# Nanobody mutations against a Tistrella mobilis DUF2190 protein

The starting design was a nanobody (VHH) with no reliably predicted position on its target, a DUF2190 domain-containing protein from Tistrella mobilis. All structures and outcomes here were computed, and none was tested experimentally.

Target sequence: MSMDLYHARNYASATALSHRQIVKWGAADYTVTGATAATDQSIGVVDYPHGSDAGGRVNVQLFGAGRVVYGGAVARGDPLCADAVGRAVKATPAAGARAWIIGYAEIAGVAGDEAPVFIQPQPFIGV

Starting design: DVQLQASGGGSVQAGGSLRLSCVASQNIFDAIFTGWYRQVPGSQRERVALIRFVGISYAGSVEGRFTISRDNAKNSIYLQMNNLKPEDSAVYYCRAVYLGDYWGQGTQVTVSS

Here is the predicted structure of the unmutated complex.
């Protein structure tokens, strides 16, 4: 018998946030905001079904078995980064350039799909 | 900027129905969430119904009576309100959140007993 790993913390939301949105650190300590680009240092994924308004609070999953919403076509194994609204898309950094990924795709899918991902924020260098 | 135009309010007797509409000037598929709120004078605006990346949620007081929907082709969201009660009387506002947070001008709903 095994249990999926899960680690989440509660943060202030600097902006309105939706469940399953990829987030980065906000400008103030202990705050988060939406990640909007592959170059944003993504830290986790909102795990809060009701979402938040700006100035509210959210749970953010920082590590472990989680879920994202795809922003485009994704193949199994693709490194995933944030798109302009915090959905997960395939990271395609130029050679030597850095993207920040939330993890790797476990299943193929298309824009709008809610999909599993093992959340492990890390840099990803293009080749 | 995104502009939201809300409409469909009016006066009805208790037990009646109304359908609210909100047309956005941008593609609503790209919104982080969209929804409807309502406000009675002197009170804070309260959430009524939201569409998010995944799923739809309702305030407990309207669940089972109200239905939110959207039509991406028309850049519109709707609120079907059935079995209306006097306590549903309020100004109803649509909201869409992209990078910015945008509100419609509101539409009055009045339910008489």

Residues are numbered sequentially along each chain, not by an antibody scheme. Every mutation was made in the nanobody, on the baseline (the best design up to that point), and judged against that baseline.

## F53->L

F53->L, in CDR2, was predicted to weaken binding. Neither version had a dependable placement, so contacts could not explain the result.

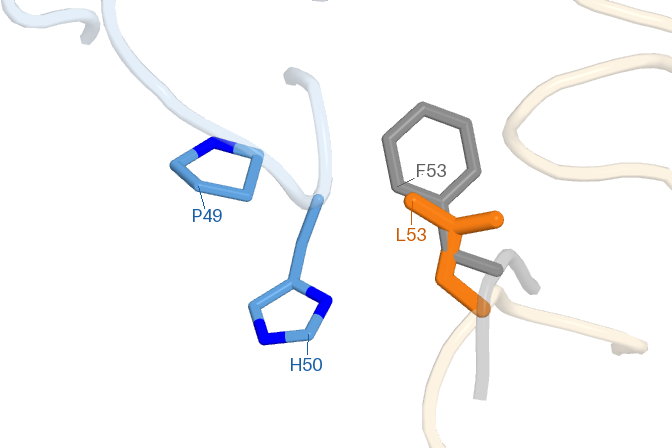
F53->L near target P49 and H50, with the old binder overlaid on the new pose, the old side chain gray, the new one orange and target residues blue. Throughout, dashed lines are the polar contacts of just the one model drawn; a bond that most other predictions lack is treated as absent in the text.

## V54->A

The V54->A design was predicted to bind worse. It shortened a hydrophobic CDR2 side chain, but the binding mode was uncertain before and after, leaving the cause unclear.

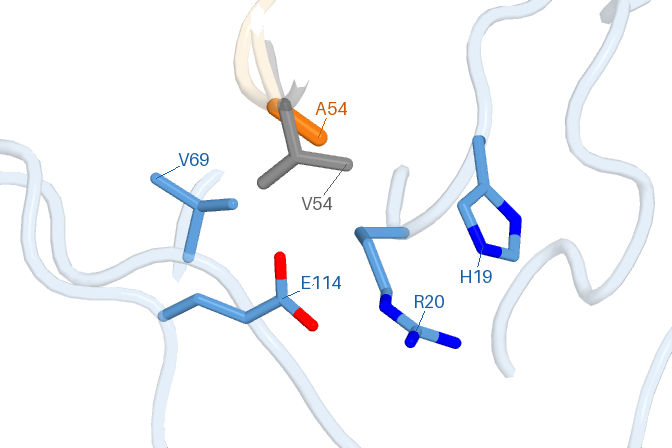
V54->A with target H19, R20, V69 and E114.

## F29->V

F29->V left predicted binding about the same. Removing this CDR1 ring did not settle the nanobody's position, and the starting design remained the baseline.

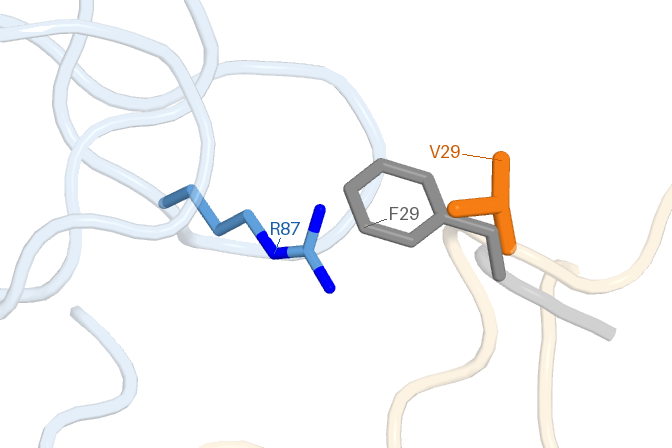
F29->V with target R87.

## F33->L

F33->L was predicted to strengthen binding and became the baseline. The nanobody now took up a defined position, although L33, in CDR1, only grazed target A16 and S18. Since leucine contributed so little contact, the gain may have come from removing a ring that obstructed the approach or distorted the loop.

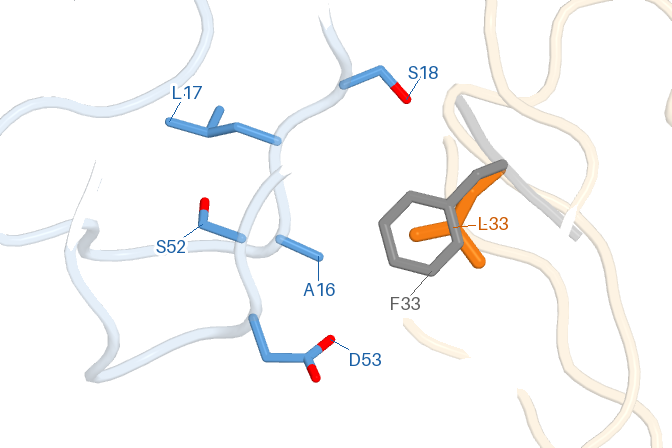
F33->L with target A16, L17, S18, S52 and D53.

## V97->P

V97->P was predicted to diminish binding sharply. In CDR3, V97 had rested against target A16, whereas the proline design could not be placed reliably. Proline restricts the backbone and lacks an amide hydrogen, so it may have bent the loop out of shape.

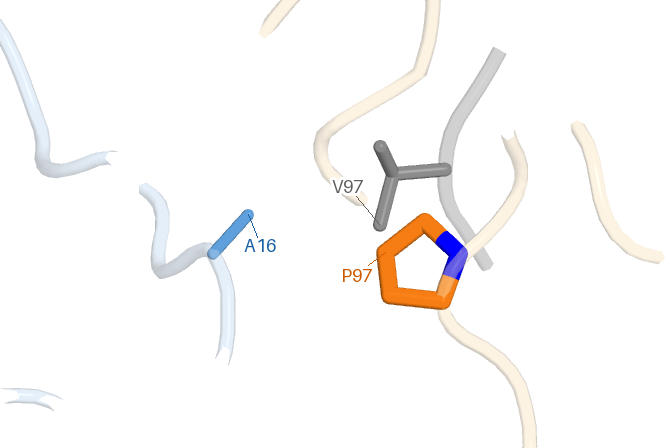
V97->P with target A16.

## I32->A

With I32->A, the nanobody was predicted to bind far worse. I32, in CDR1, had nestled against target L17, S18, Q21 and V85, with a backbone hydrogen bond to S18. With alanine there was no clear binding mode, probably because a methyl group was too small to fill that space.

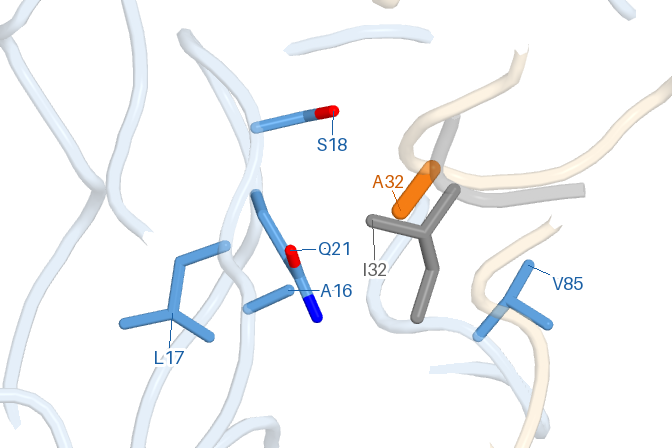
I32->A overlaid on the earlier pose, with target L17, S18, Q21 and V85.

## I32->V + Y98->R

Together, I32->V + Y98->R were predicted to boost binding, and both were carried forward. V32 no longer packed against target S18 but kept the backbone hydrogen bond to it, along with the contacts to target L17, Q21 and V85. In CDR3, R98 lay against target V85 as tyrosine had, despite bringing a positive charge near target R87.

Elsewhere, binder R52 gained a hydrogen bond to target S18 and binder F53 reached target R20 and G86, while binder V54 lost its packing against target E114. A resettling of CDR2 may explain the gain, but neither mutation could be credited alone.

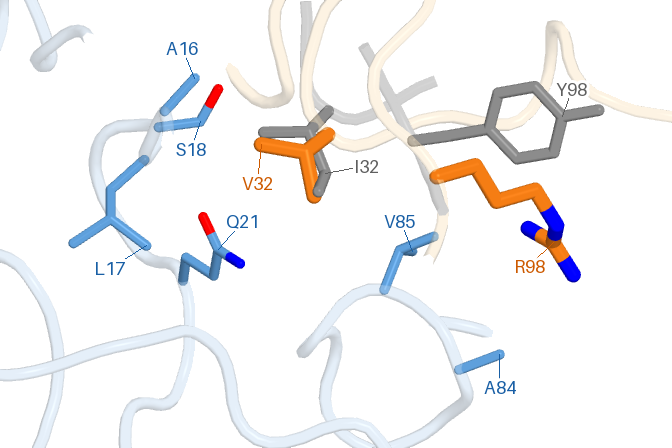
I32->V + Y98->R with target L17, S18, Q21, A84 and V85.

## V97->I + R98->L

V97->I + R98->L was predicted to weaken binding greatly. The old side chains had touched target A16 and V85, respectively, and the new design had no dependable placement. Any relief of repulsion from target R87 was evidently outweighed, perhaps by crowding at position 97 or the loss of arginine's reach.

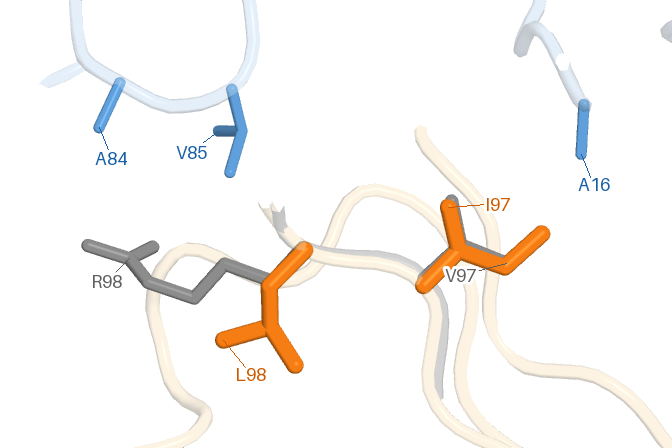
V97->I + R98->L overlaid on the earlier pose, with target A16, A84 and V85.

## R52->Y

The R52->Y design was predicted to bind much worse. R52, in CDR2, had hydrogen bonded to target S18 and the backbone of target L17 and H50, while lying against target G51. Tyrosine left the nanobody's position unresolved, plausibly because its hydroxyl could not replace arginine's spread of hydrogen bond donors.

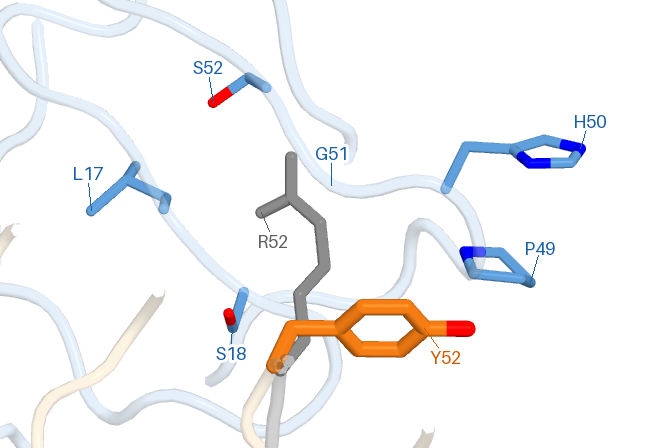
R52->Y overlaid on the earlier pose, with target L17, S18, H50 and G51.

## F53->R + V54->M

F53->R + V54->M was predicted to diminish binding severely. Binder F53 had covered target S18, R20, Q21, V69, V85, G86 and R87, while binder V54 had only brushed target H19, R20, V69 and E114. No convincing arrangement remained. The new arginine may have been repelled by target R20 and R87, although methionine could also have contributed.

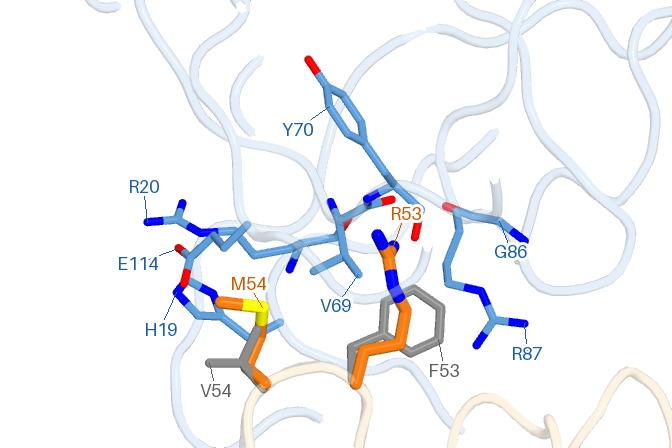
F53->R + V54->M overlaid on the earlier pose, with target R20, V69, R87 and E114.

## R52->H + L99->S

With R52->H + L99->S, binding was predicted to weaken drastically. The design lacked a settled position, where R52 had supplied its hydrogen bonds and L99, in CDR3, had leaned on target T36. Histidine, like tyrosine, probably could not match arginine's reach and donors, but serine also removed hydrophobic surface, and the effects were not separated.

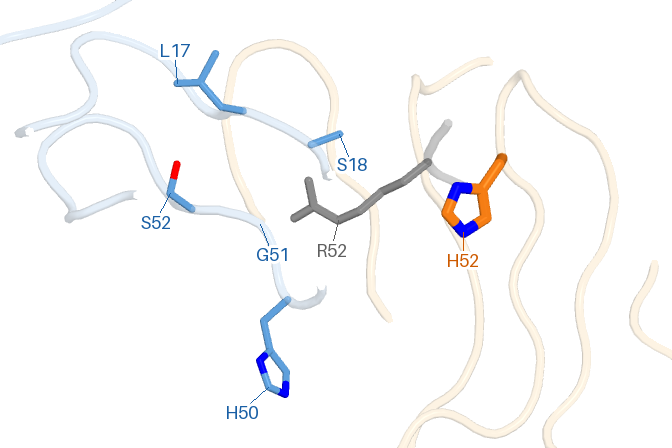
R52->H with target L17, S18, H50, G51 and S52.

## F53->L

On this baseline, F53->L was predicted to strengthen binding, and it was kept. Leucine packed against only target S18 and Q21, a smaller patch than the ring had covered. However, binder R52 now also pressed against target S18, binder V54 regained target E114, and binder D101 no longer sat near the like charge of target D53.

The smaller side chain may have let its neighbours seat better. The same mutation had been unfavorable in the starting design, suggesting that its value depended on the mutations acquired since.

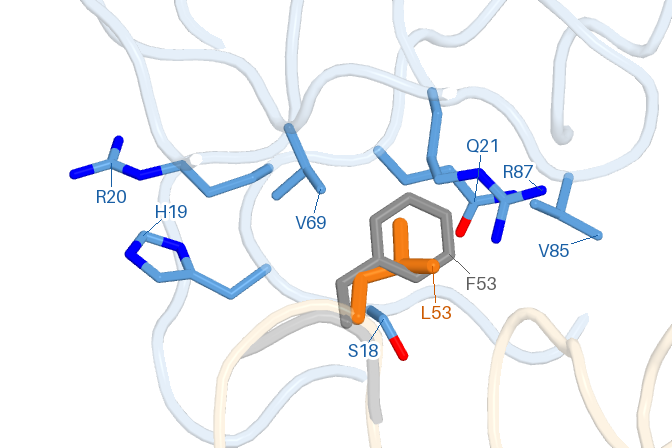
F53->L with target S18, R20, Q21, V69, V85 and R87.

## D30->R

D30->R was predicted to weaken binding by a large margin. D30, in CDR1, had formed a salt bridge with target R87, and the arginine design had no clear placement. Reversing the charge presumably turned attraction into repulsion.

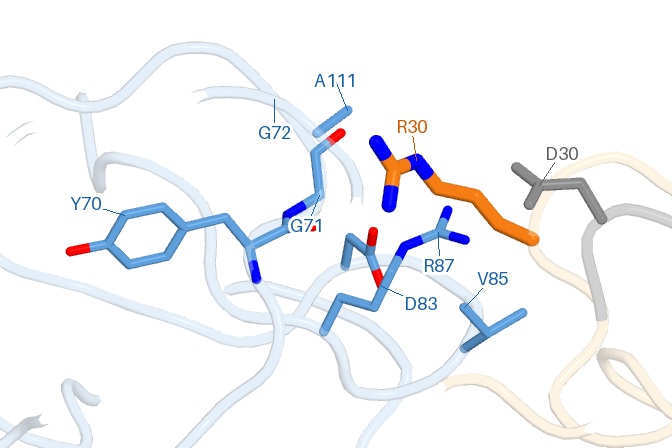
D30->R overlaid on the earlier pose, with target D83, V85 and R87.

## D30->Y

The D30->Y design was predicted to bind far worse. Neutral tyrosine could not keep the salt bridge to target R87, and the binding mode became uncertain. Losing the small acidic side chain thus seemed costly even without added repulsion.

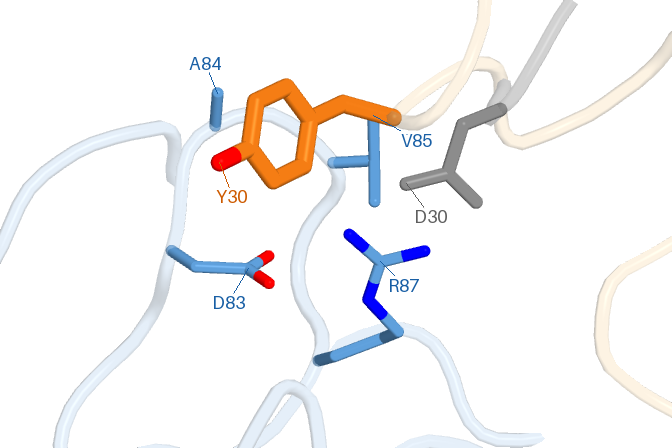
D30->Y overlaid on the earlier pose, with target D83, A84, V85 and R87.

## D30->W + L33->T

D30->W + L33->T was predicted to diminish binding greatly. The salt bridge to target R87 and the light contact with target A16 and S18 gave way to an unresolved complex. The single mutations at position 30 pointed to aspartate's loss as a likely cause, though threonine was never tested alone.

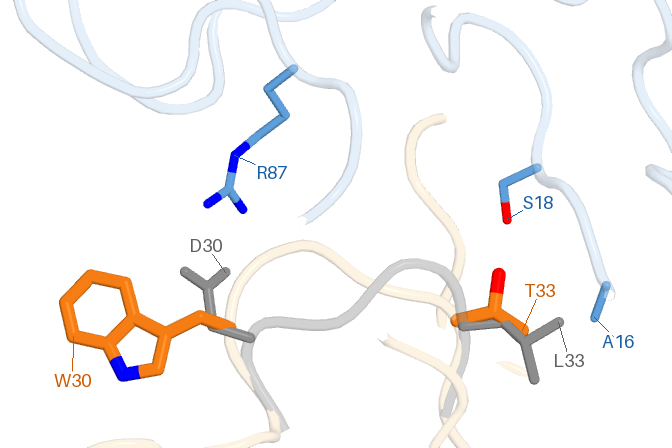
D30->W + L33->T overlaid on the earlier pose, with target A16, S18 and R87.

## V32->L + L99->Y

With V32->L + L99->Y, the nanobody was predicted to bind much worse. V32 had fitted against target L17, Q21 and V85, and L99 against target T36 and A84, but the mutant could not be positioned reliably. Leucine branches farther from the backbone than valine or isoleucine, and tyrosine is bulkier than leucine, so either might have spoiled the fit.

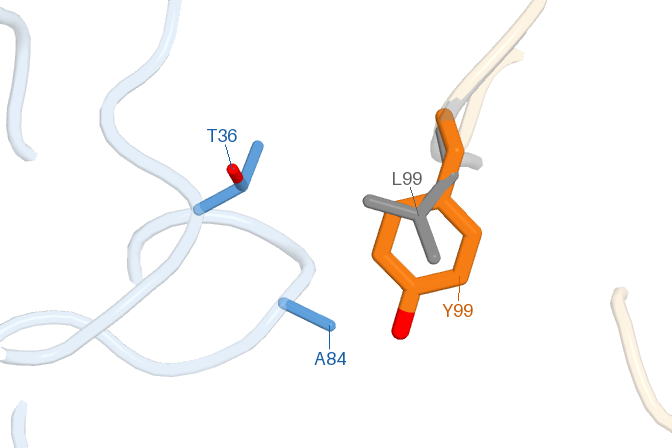
L99->Y overlaid on the earlier pose, with target T36 and A84.

## I32->V + F33->L + F53->L + Y98->R

The best design overall carried these four mutations. It was predicted to bind far better than the starting design, with moderate confidence in the modelled interface.

Final design: DVQLQASGGGSVQAGGSLRLSCVASQNIFDAVLTGWYRQVPGSQRERVALIRLVGISYAGSVEGRFTISRDNAKNSIYLQMNNLKPEDSAVYYCRAVRLGDYWGQGTQVTVSS

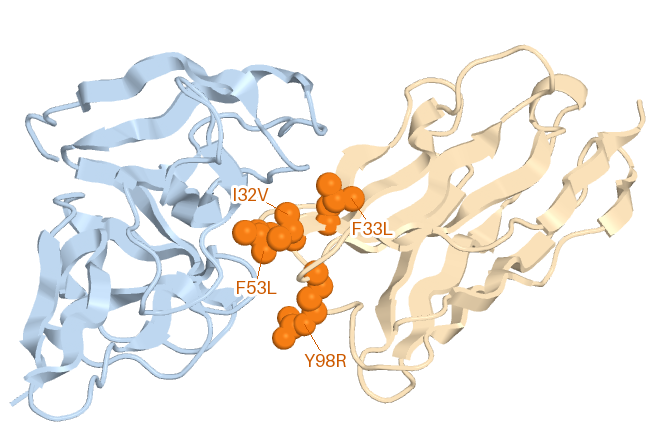
The final complex, with the target pale blue, the binder pale orange and side chains that differ from the start as orange spheres.

## What the target wants from a binder

The predictions favored polar anchors around compact hydrophobic side chains. Binder position 30 called for an acid to pair with target R87, and position 52 for arginine to hydrogen bond with target S18 and the backbone of target L17 and H50. Binder R95 also formed a salt bridge with target D53, but was never varied.

At binder position 32, the predictions favored a beta-branched side chain, valine or isoleucine, against target L17, Q21 and V85. Leucine was preferred to phenylalanine at 33, and at 53 once the other mutations were present. Binder V54 met target R20 and E114, binder R98 met target V85, and binder L99 met target T36 and A84.

The changes to avoid, by these predictions, were replacing binder D30 or R52, shrinking position 32 to alanine and putting proline at 97. Arginine at 53, leucine at 32 or 98, and serine or tyrosine at 99 were also suspect, though each was tried only alongside another mutation.